The target is a PaaI family thioesterase from Lolliginicoccus.

Target sequence: MPPIDTDQPRTRSIINAFIQQSIPAVPRLGIEVVELREGRAVSALPLEGNANHFGAMYAGSLFCAGELLAGVLVAPSFDFAAYYPTVKHLAIDYLRPARTDVLATAELDTTTLERMRADVTAQGRASWQLDVEITDTSGEIVATMSGECQVRSWT

Starting nanobody, numbered sequentially along the chain: QVQLVESGGGLVQAGGSLRLSCAASGSKNMFVRMGWYRQAPGKQREVVATSRLFLDPEYADSVKGRFTISRDNDKNTVDLQMNNLKPEDTADYYCRAHLPFPGPELGDYWGQGTQVTVSS

Folding the sequences together gives this model.
């Protein structure tokens, strides 16, 4: 079950418009953010237009749906006028074919967010671990992602 | 290219209300920060209220509970509802907006200002 009703519809509209302006390749794949709040982000990726020659979800599209969350997840916590996100490493494990639309989910707890805020104040940057679960419409995990990301100050 | 145009300033009696509006034109860009600053004669410019695209708004302590910032991303406008105005709120009020990612010097825009005068 997609968690569409767990956040404010205006916030979803705002982040998706921001993505269209900033990274137009993402909406060309049909990827949309369907949940965004402090510490949690979910993107949706449709199978339509993203199937490979075997009718399963294209591996590159799965990567894009999850990789998007590195910036999206920190947007409610770090002002992008002062900070910017980067990805240092990101790996994906393809566990089974995805034959439906999928959701990519990432979370950060409050303790990690507070540590990140202290680190950017002290050092101008904060590293954090991105973990993504990608699930099909039955709730099965079809892929997982793991990586090291940063938020960096401009100054 | 980007222009910020303020409106809504004027003369009001203490205890009254005003609504300031700022419209951004000449840009397709979403601003991650839009807000209001003020400068009273002989004083430094200070932040009044800030609307942040993905974060809660922030207010100067002196205006909390009296001023409310609101934003309309479809119209690219930011409004400041000012209630229970005091003579010390008398100032030039400036709209400010900031783009994501190009850094403080490249994404920072200011309006020309609108005067608010609060009489006793």

Every structure and binding outcome here was computed, and nothing was measured.

The first candidate combined M30E, V32I and L53E. All three original residues lay against the target's F18. In CDR1, M30 also met target A17 and Q21, and V32 met target F80 and A81, while L53 in CDR2 reached target I14. The candidate ranked far lower than the starting design, which remained the baseline. No reliable pose emerged. Placing two carboxylates against a largely nonpolar patch was probably costly, though the edits were not separated.

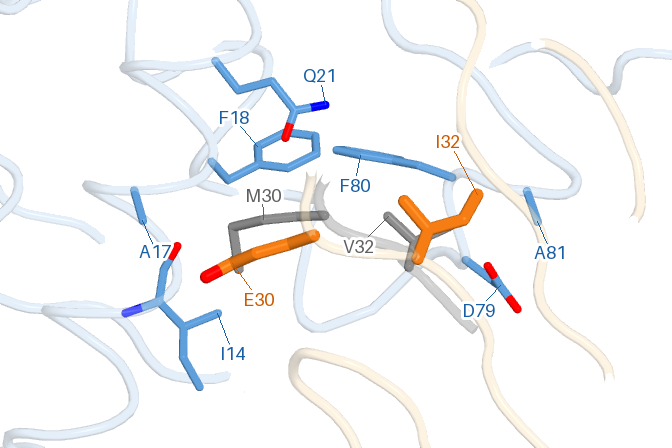
V32I and M30E laid onto the earlier pose near target A17, F18, Q21 and F80, with old side chains gray, new ones orange and target residues blue. Throughout, dashed lines are the polar contacts of just the one model drawn; only those that persist from model to model count as bonds in the text.

M30W replaced only the methionine, which rested on target A17 and F18 and made a backbone hydrogen bond to target Q21. Computed binding went down sharply, and the nanobody could not be placed with confidence. A rigid indole may not fit where a slender, flexible side chain followed the helix surface.

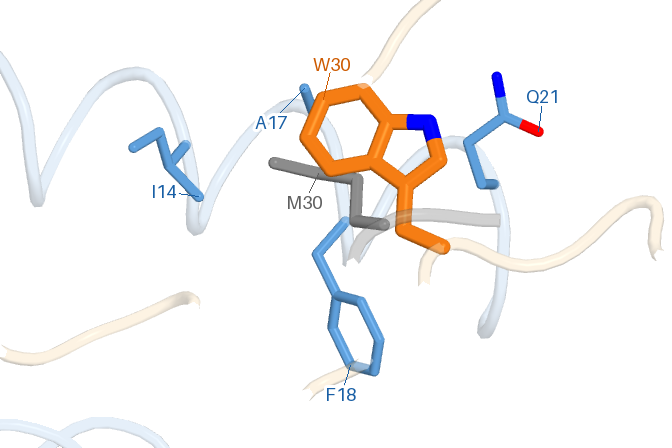
M30W beside target I14, A17, F18 and Q21.

Next came R33A, P57D and F101L. R33 in CDR1 formed a salt bridge with target D79, and P57 in CDR2 had no lasting contact. F101 in CDR3 touched target F18, F80, Y84, P85 and W154, with a backbone hydrogen bond to F80. This candidate ranked about level with the baseline and was not kept. A33 only grazed target A81, L101 only grazed target W154, and binder M30 lost its hydrogen bond. Other residues may have compensated, since binder R52 took up a salt bridge with target D79 and binder H98 packed against and hydrogen-bonded to target W154.

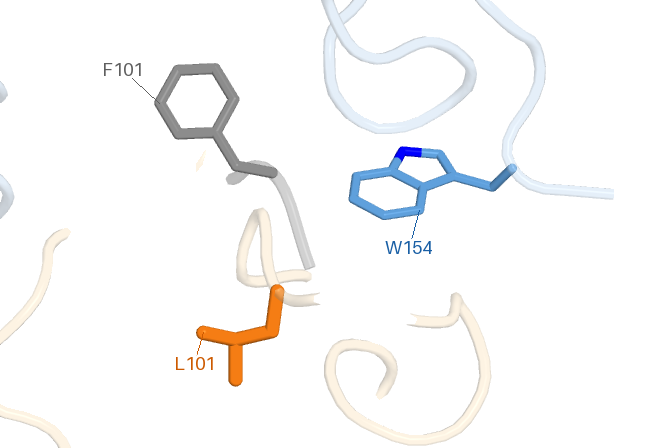
F101L near target W154, with the old binder laid onto the new pose.

H98L changed a CDR3 histidine that sat against target A81. The edit was predicted to improve binding and entered the baseline. L98 itself only brushed A81, but the surrounding contacts shifted. Binder R52, P100 and L106 gained packing on target D79, W154 and A81 respectively, while binder V32 and P100 left target F18. The benefit may have come from the loops settling differently around a nonpolar side chain.

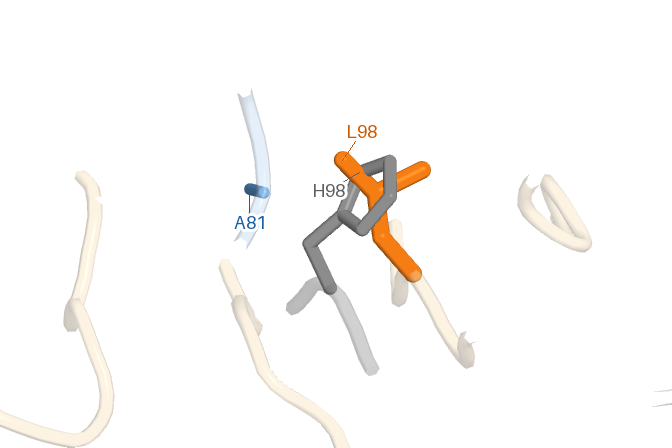
H98L next to target A81.

L53P put proline in place of the CDR2 leucine that covered target I14 and F18. It ranked far lower and gave no dependable pose. Proline has less reach and restricts the backbone, so it could have both removed hydrophobic packing and distorted the loop.

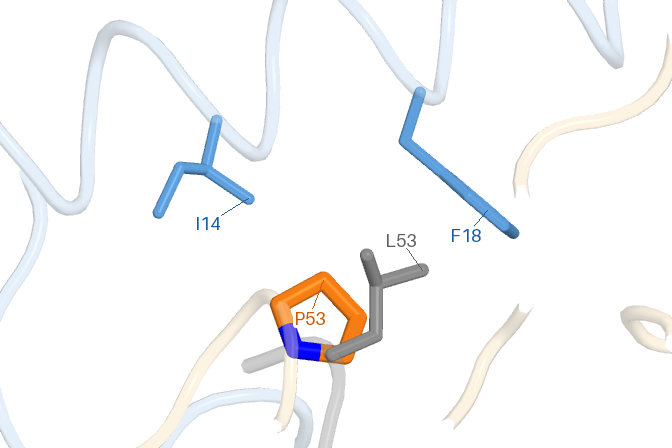
L53P with target I14 and F18.

V32Y, L55I and P100V touched all three CDRs. V32 had contacted target F80 and A81, L55 had lain along target P76, S77 and D79, and P100 had leaned on target W154. The combination was inferior by the score. Y32 added packing on target F18 and D79, with hydrogen bonds to D79 and the F80 backbone, but I55 kept only target P76 and V100 moved to target A81. Binder M30, R33 and L106 also lost contacts. The losses may have outweighed what tyrosine added, though no single edit could be blamed.

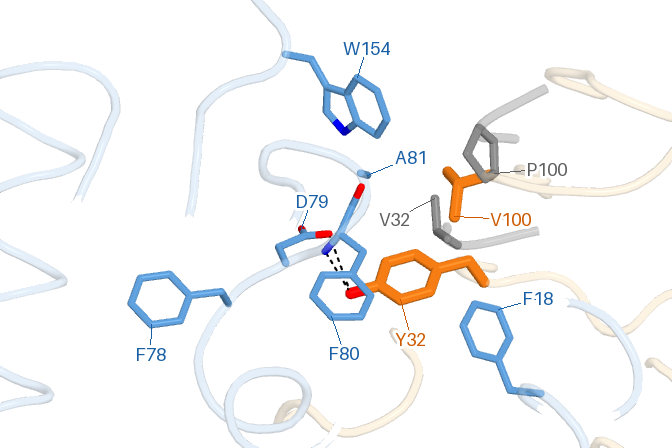
V32Y and P100V among target F18, D79, F80, A81 and W154.

Another candidate introduced three phenylalanines through R52F, L53F and L106F. R52 had rested against target D79, L53 against target I14 and F18, and L106 in CDR3 against target A81 and W154. Computed binding fell steeply, leaving no trustworthy model of the complex. The rings may have crowded the interface, and R52F also removed a positive charge beside an aspartate.

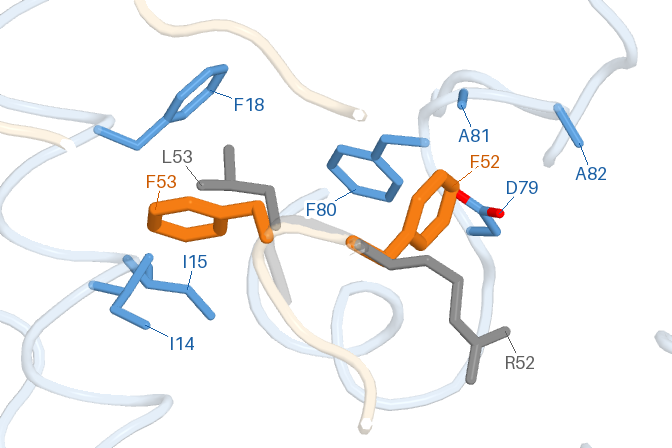
L53F and R52F laid onto the earlier pose near target I14, F18, D79 and F80.

L55H altered the CDR2 leucine that ran along the target loop at P76, S77 and D79. It was predicted to impair binding severely, and no convincing pose was found. A flat, polar imidazole was probably a poor substitute for leucine against the nonpolar ring of P76.

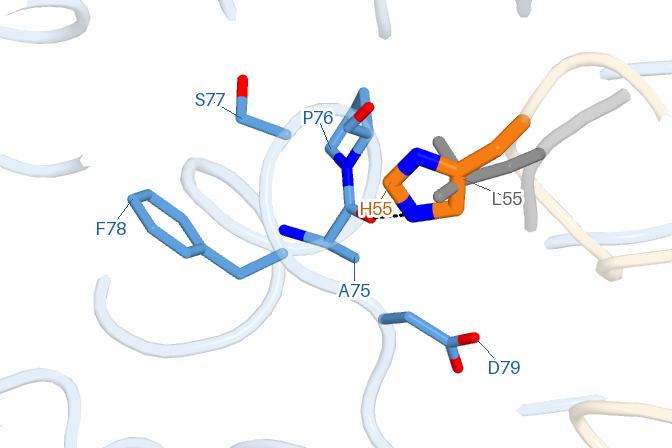
L55H beside the target stretch from A75 to D79.

K28R exchanged one positive side chain for another at a CDR1 position that only skimmed target Q21. The candidate ranked lower. R28 remained just as marginal. Elsewhere, binder P100 moved from target W154 back to F18, binder R52 and L106 lost packing, and binder L98 and F101 gained contacts. This partly undid the rearrangement seen with H98L, but the contacts at position 28 did not explain why.

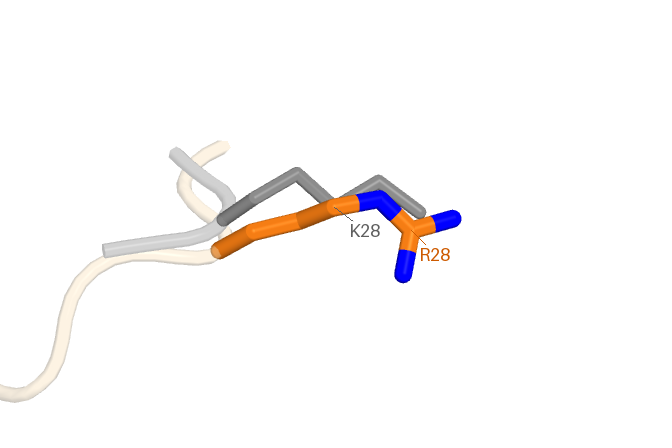
K28R, with no target residue near enough to be drawn.

R33G, D56R and L98F were tried together. R33 paired with target D79 and touched target A81, D56 in CDR2 had no regular partner, and L98 lightly met A81. The result was far inferior by the score, with no well-defined pose. Losing the salt bridge may have contributed, although an earlier candidate containing R33A had held level. Glycine's flexibility, the charge reversal or the larger ring could also have been responsible.

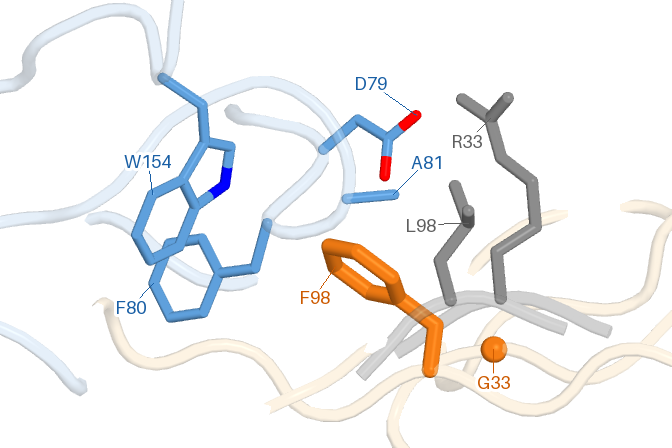
R33G and L98F near target D79, F80, A81 and W154.

P104R replaced a CDR3 proline that made only glancing contact with target W154. Computed binding went up, and the edit joined H98L in the baseline. R104 packed against target Y84, although it also came near the like-charged target R152. Binder M30 lost its hydrogen bond to target Q21, and binder L106 left target A81. Arginine's long chain and flat guanidinium group suit an aromatic neighbor, which plausibly outweighed these costs.

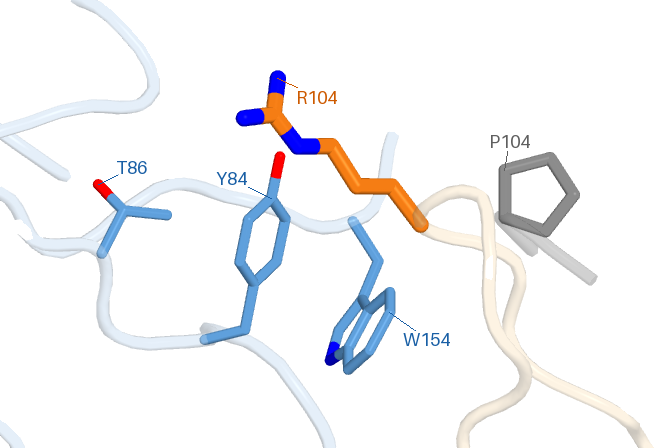
P104R with target Y84, T86 and W154.

L55H was then tried on the updated baseline, where the leucine touched target P76 and D79. It ranked lower, by a smaller margin than before. This time H55 could be seen packing on target P76, S77 and D79 and hydrogen-bonding to the backbone of target A75, while binder R52 lost contact with D79. The new bond may not have repaid the cost of taking a polar ring out of water.

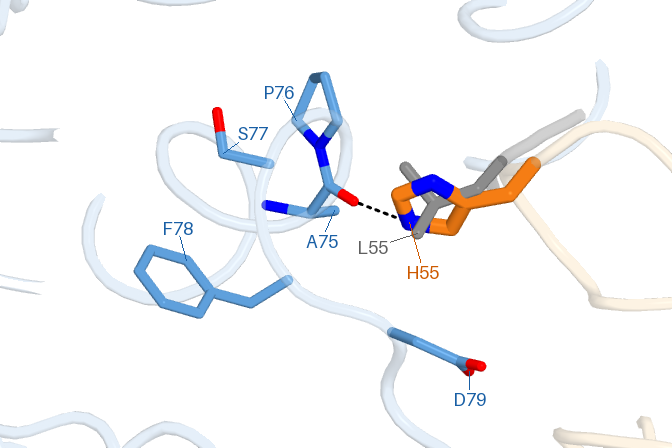
L55H alongside target A75, P76, S77 and D79.

K28T, N29R and F101L followed. In CDR1, K28 lightly touched target Q21, and N29 lightly touched target Q21 and S22. F101 by then had no persistent contact. This candidate was superior by the score, and all three edits were carried forward. T28 stayed peripheral and L101 found no steady partner, but R29 packed on target S22. Backbone hydrogen bonds also formed from binder M30 to S22 and from the binder's framework residue N73 to target Q21. Better seating of CDR1 against this helix was a likely reason, although no edit was tested alone.

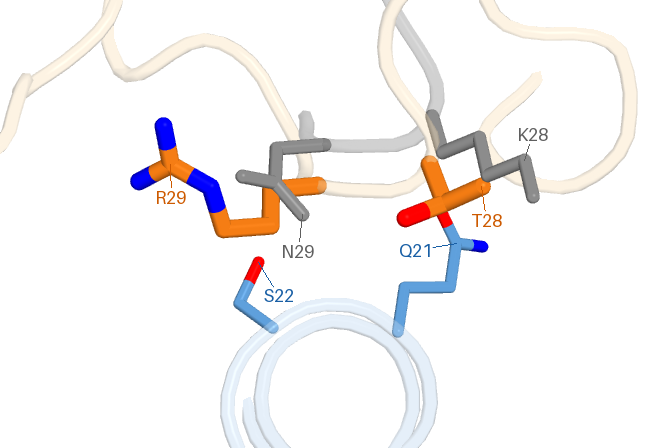
N29R and K28T near target Q21 and S22.

T28S removed a methyl group from the threonine at the fringe of target Q21. Computed binding was essentially unchanged, so the baseline kept threonine. Serine made the same faint contact, suggesting that the methyl group contributed little.

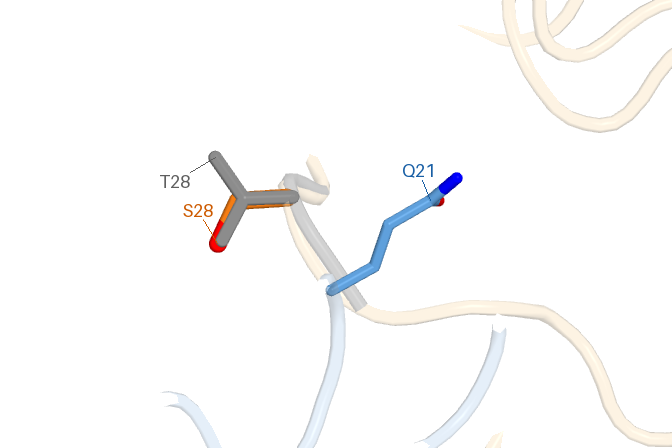
T28S next to target Q21.

L55S substituted a small polar residue for the leucine on target P76 and D79. The candidate ranked far lower. S55 held no stable contact, binder R52 came away from target D79, and binder F54 came away from target F18. The leucine therefore seemed to support its CDR2 neighbors as well as making contacts of its own.

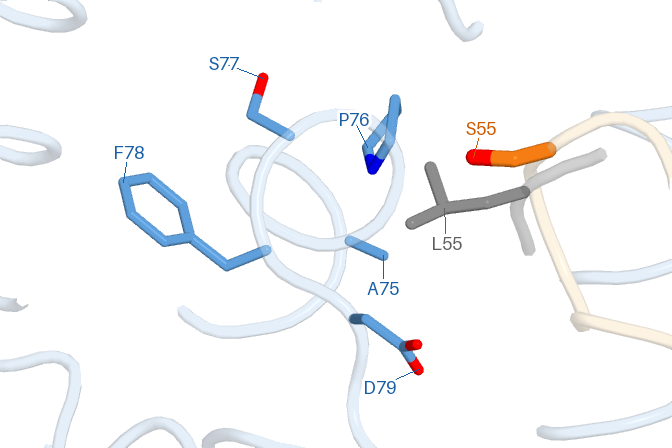
L55S with target residues A75 through D79.

L106V shortened the CDR3 side chain that leaned on target W154. It was predicted to impair binding. V106 still reached W154, and binder L55 gained target S77, but the hydrogen bond between binder N73 and target Q21 disappeared. Valine may have seated the nanobody a little differently, though the local contacts offered no clear explanation.

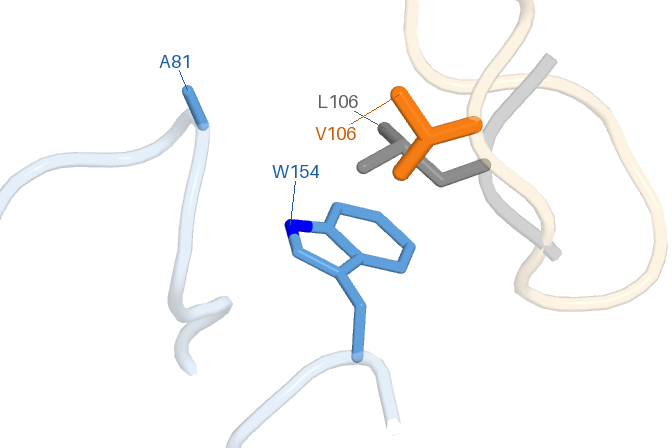
L106V near target A81 and W154.

F54Y added a hydroxyl to the CDR2 ring nestled among target I14, I15, F18, A75 and F80. Computed binding went down a long way. The pose shifted, Y54 made no sustained contact, and binder R52, L55 and N73 all lost interactions. This nonpolar pocket probably offered neither room nor a hydrogen-bond partner for the hydroxyl.

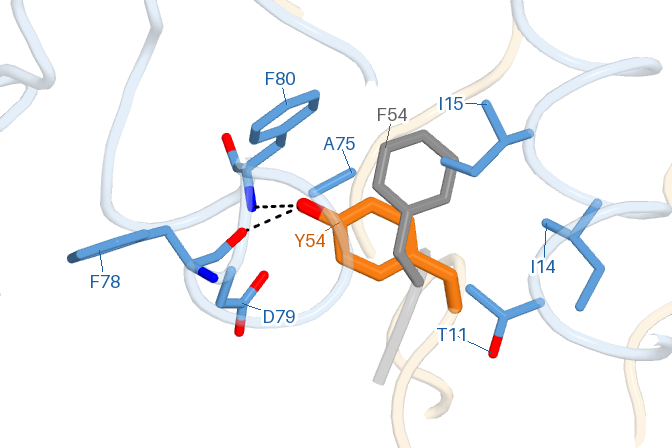
F54Y among target I14, I15, A75 and F80.

F54H, L55P and L98I changed the ring in that pocket, the leucine on target P76 and D79, and the leucine that brushed target A81. The candidate was far inferior by the score, and its placement on the target was uncertain. A polar ring and a backbone-restricting proline plausibly disrupted CDR2 packing, but their effects could not be separated from that of L98I.

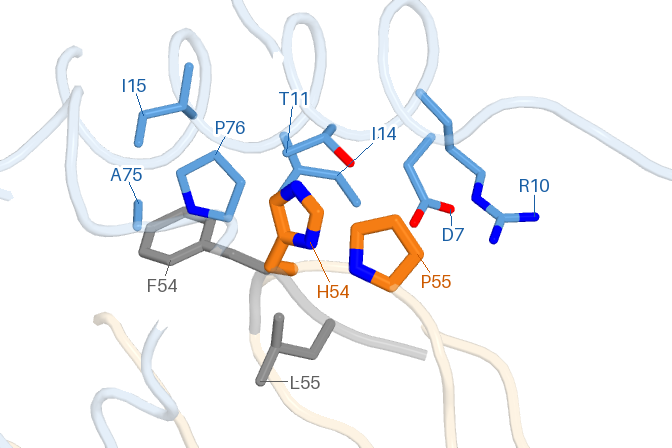
F54H and L55P laid onto the earlier pose near target I14, I15, A75 and P76.

The best design overall carried K28T, N29R, H98L, F101L and P104R. It ranked far higher than the starting nanobody, and its interface was predicted with confidence.

Final sequence: QVQLVESGGGLVQAGGSLRLSCAASGSTRMFVRMGWYRQAPGKQREVVATSRLFLDPEYADSVKGRFTISRDNDKNTVDLQMNNLKPEDTADYYCRALLPLPGRELGDYWGQGTQVTVSS

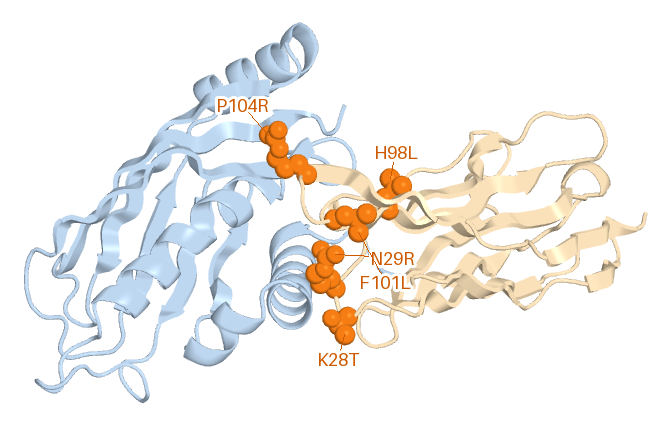
The whole final complex, with the target pale blue, the binder pale orange and side chains that differ from the start as orange spheres.

Against this target, the predictions favored a hydrophobic CDR2 core: binder L53 on target I14 and F18, binder F54 in the adjoining nonpolar pocket, and binder L55 on target P76 and D79. In CDR1, the best design kept a flexible M30 along target A17, F18 and Q21, and a compact V32 by target F80 and A81. Binder R33 and R52 supplied positive side chains at target D79, although R33 was dispensable in one combination.

The predicted gains came from around that core: leucine at binder position 98, arginine at 104 against target Y84, and the group of edits that placed R29 on target S22. Binder position 106 favored leucine over valine beside target W154, while position 28 accepted threonine or serine about equally. The predictions argued against tryptophan at binder position 30, proline at 53, tyrosine at 54, histidine or serine at 55, and arginine at 28. Extra hydrogen bonds did not rescue candidates that disturbed the nonpolar core.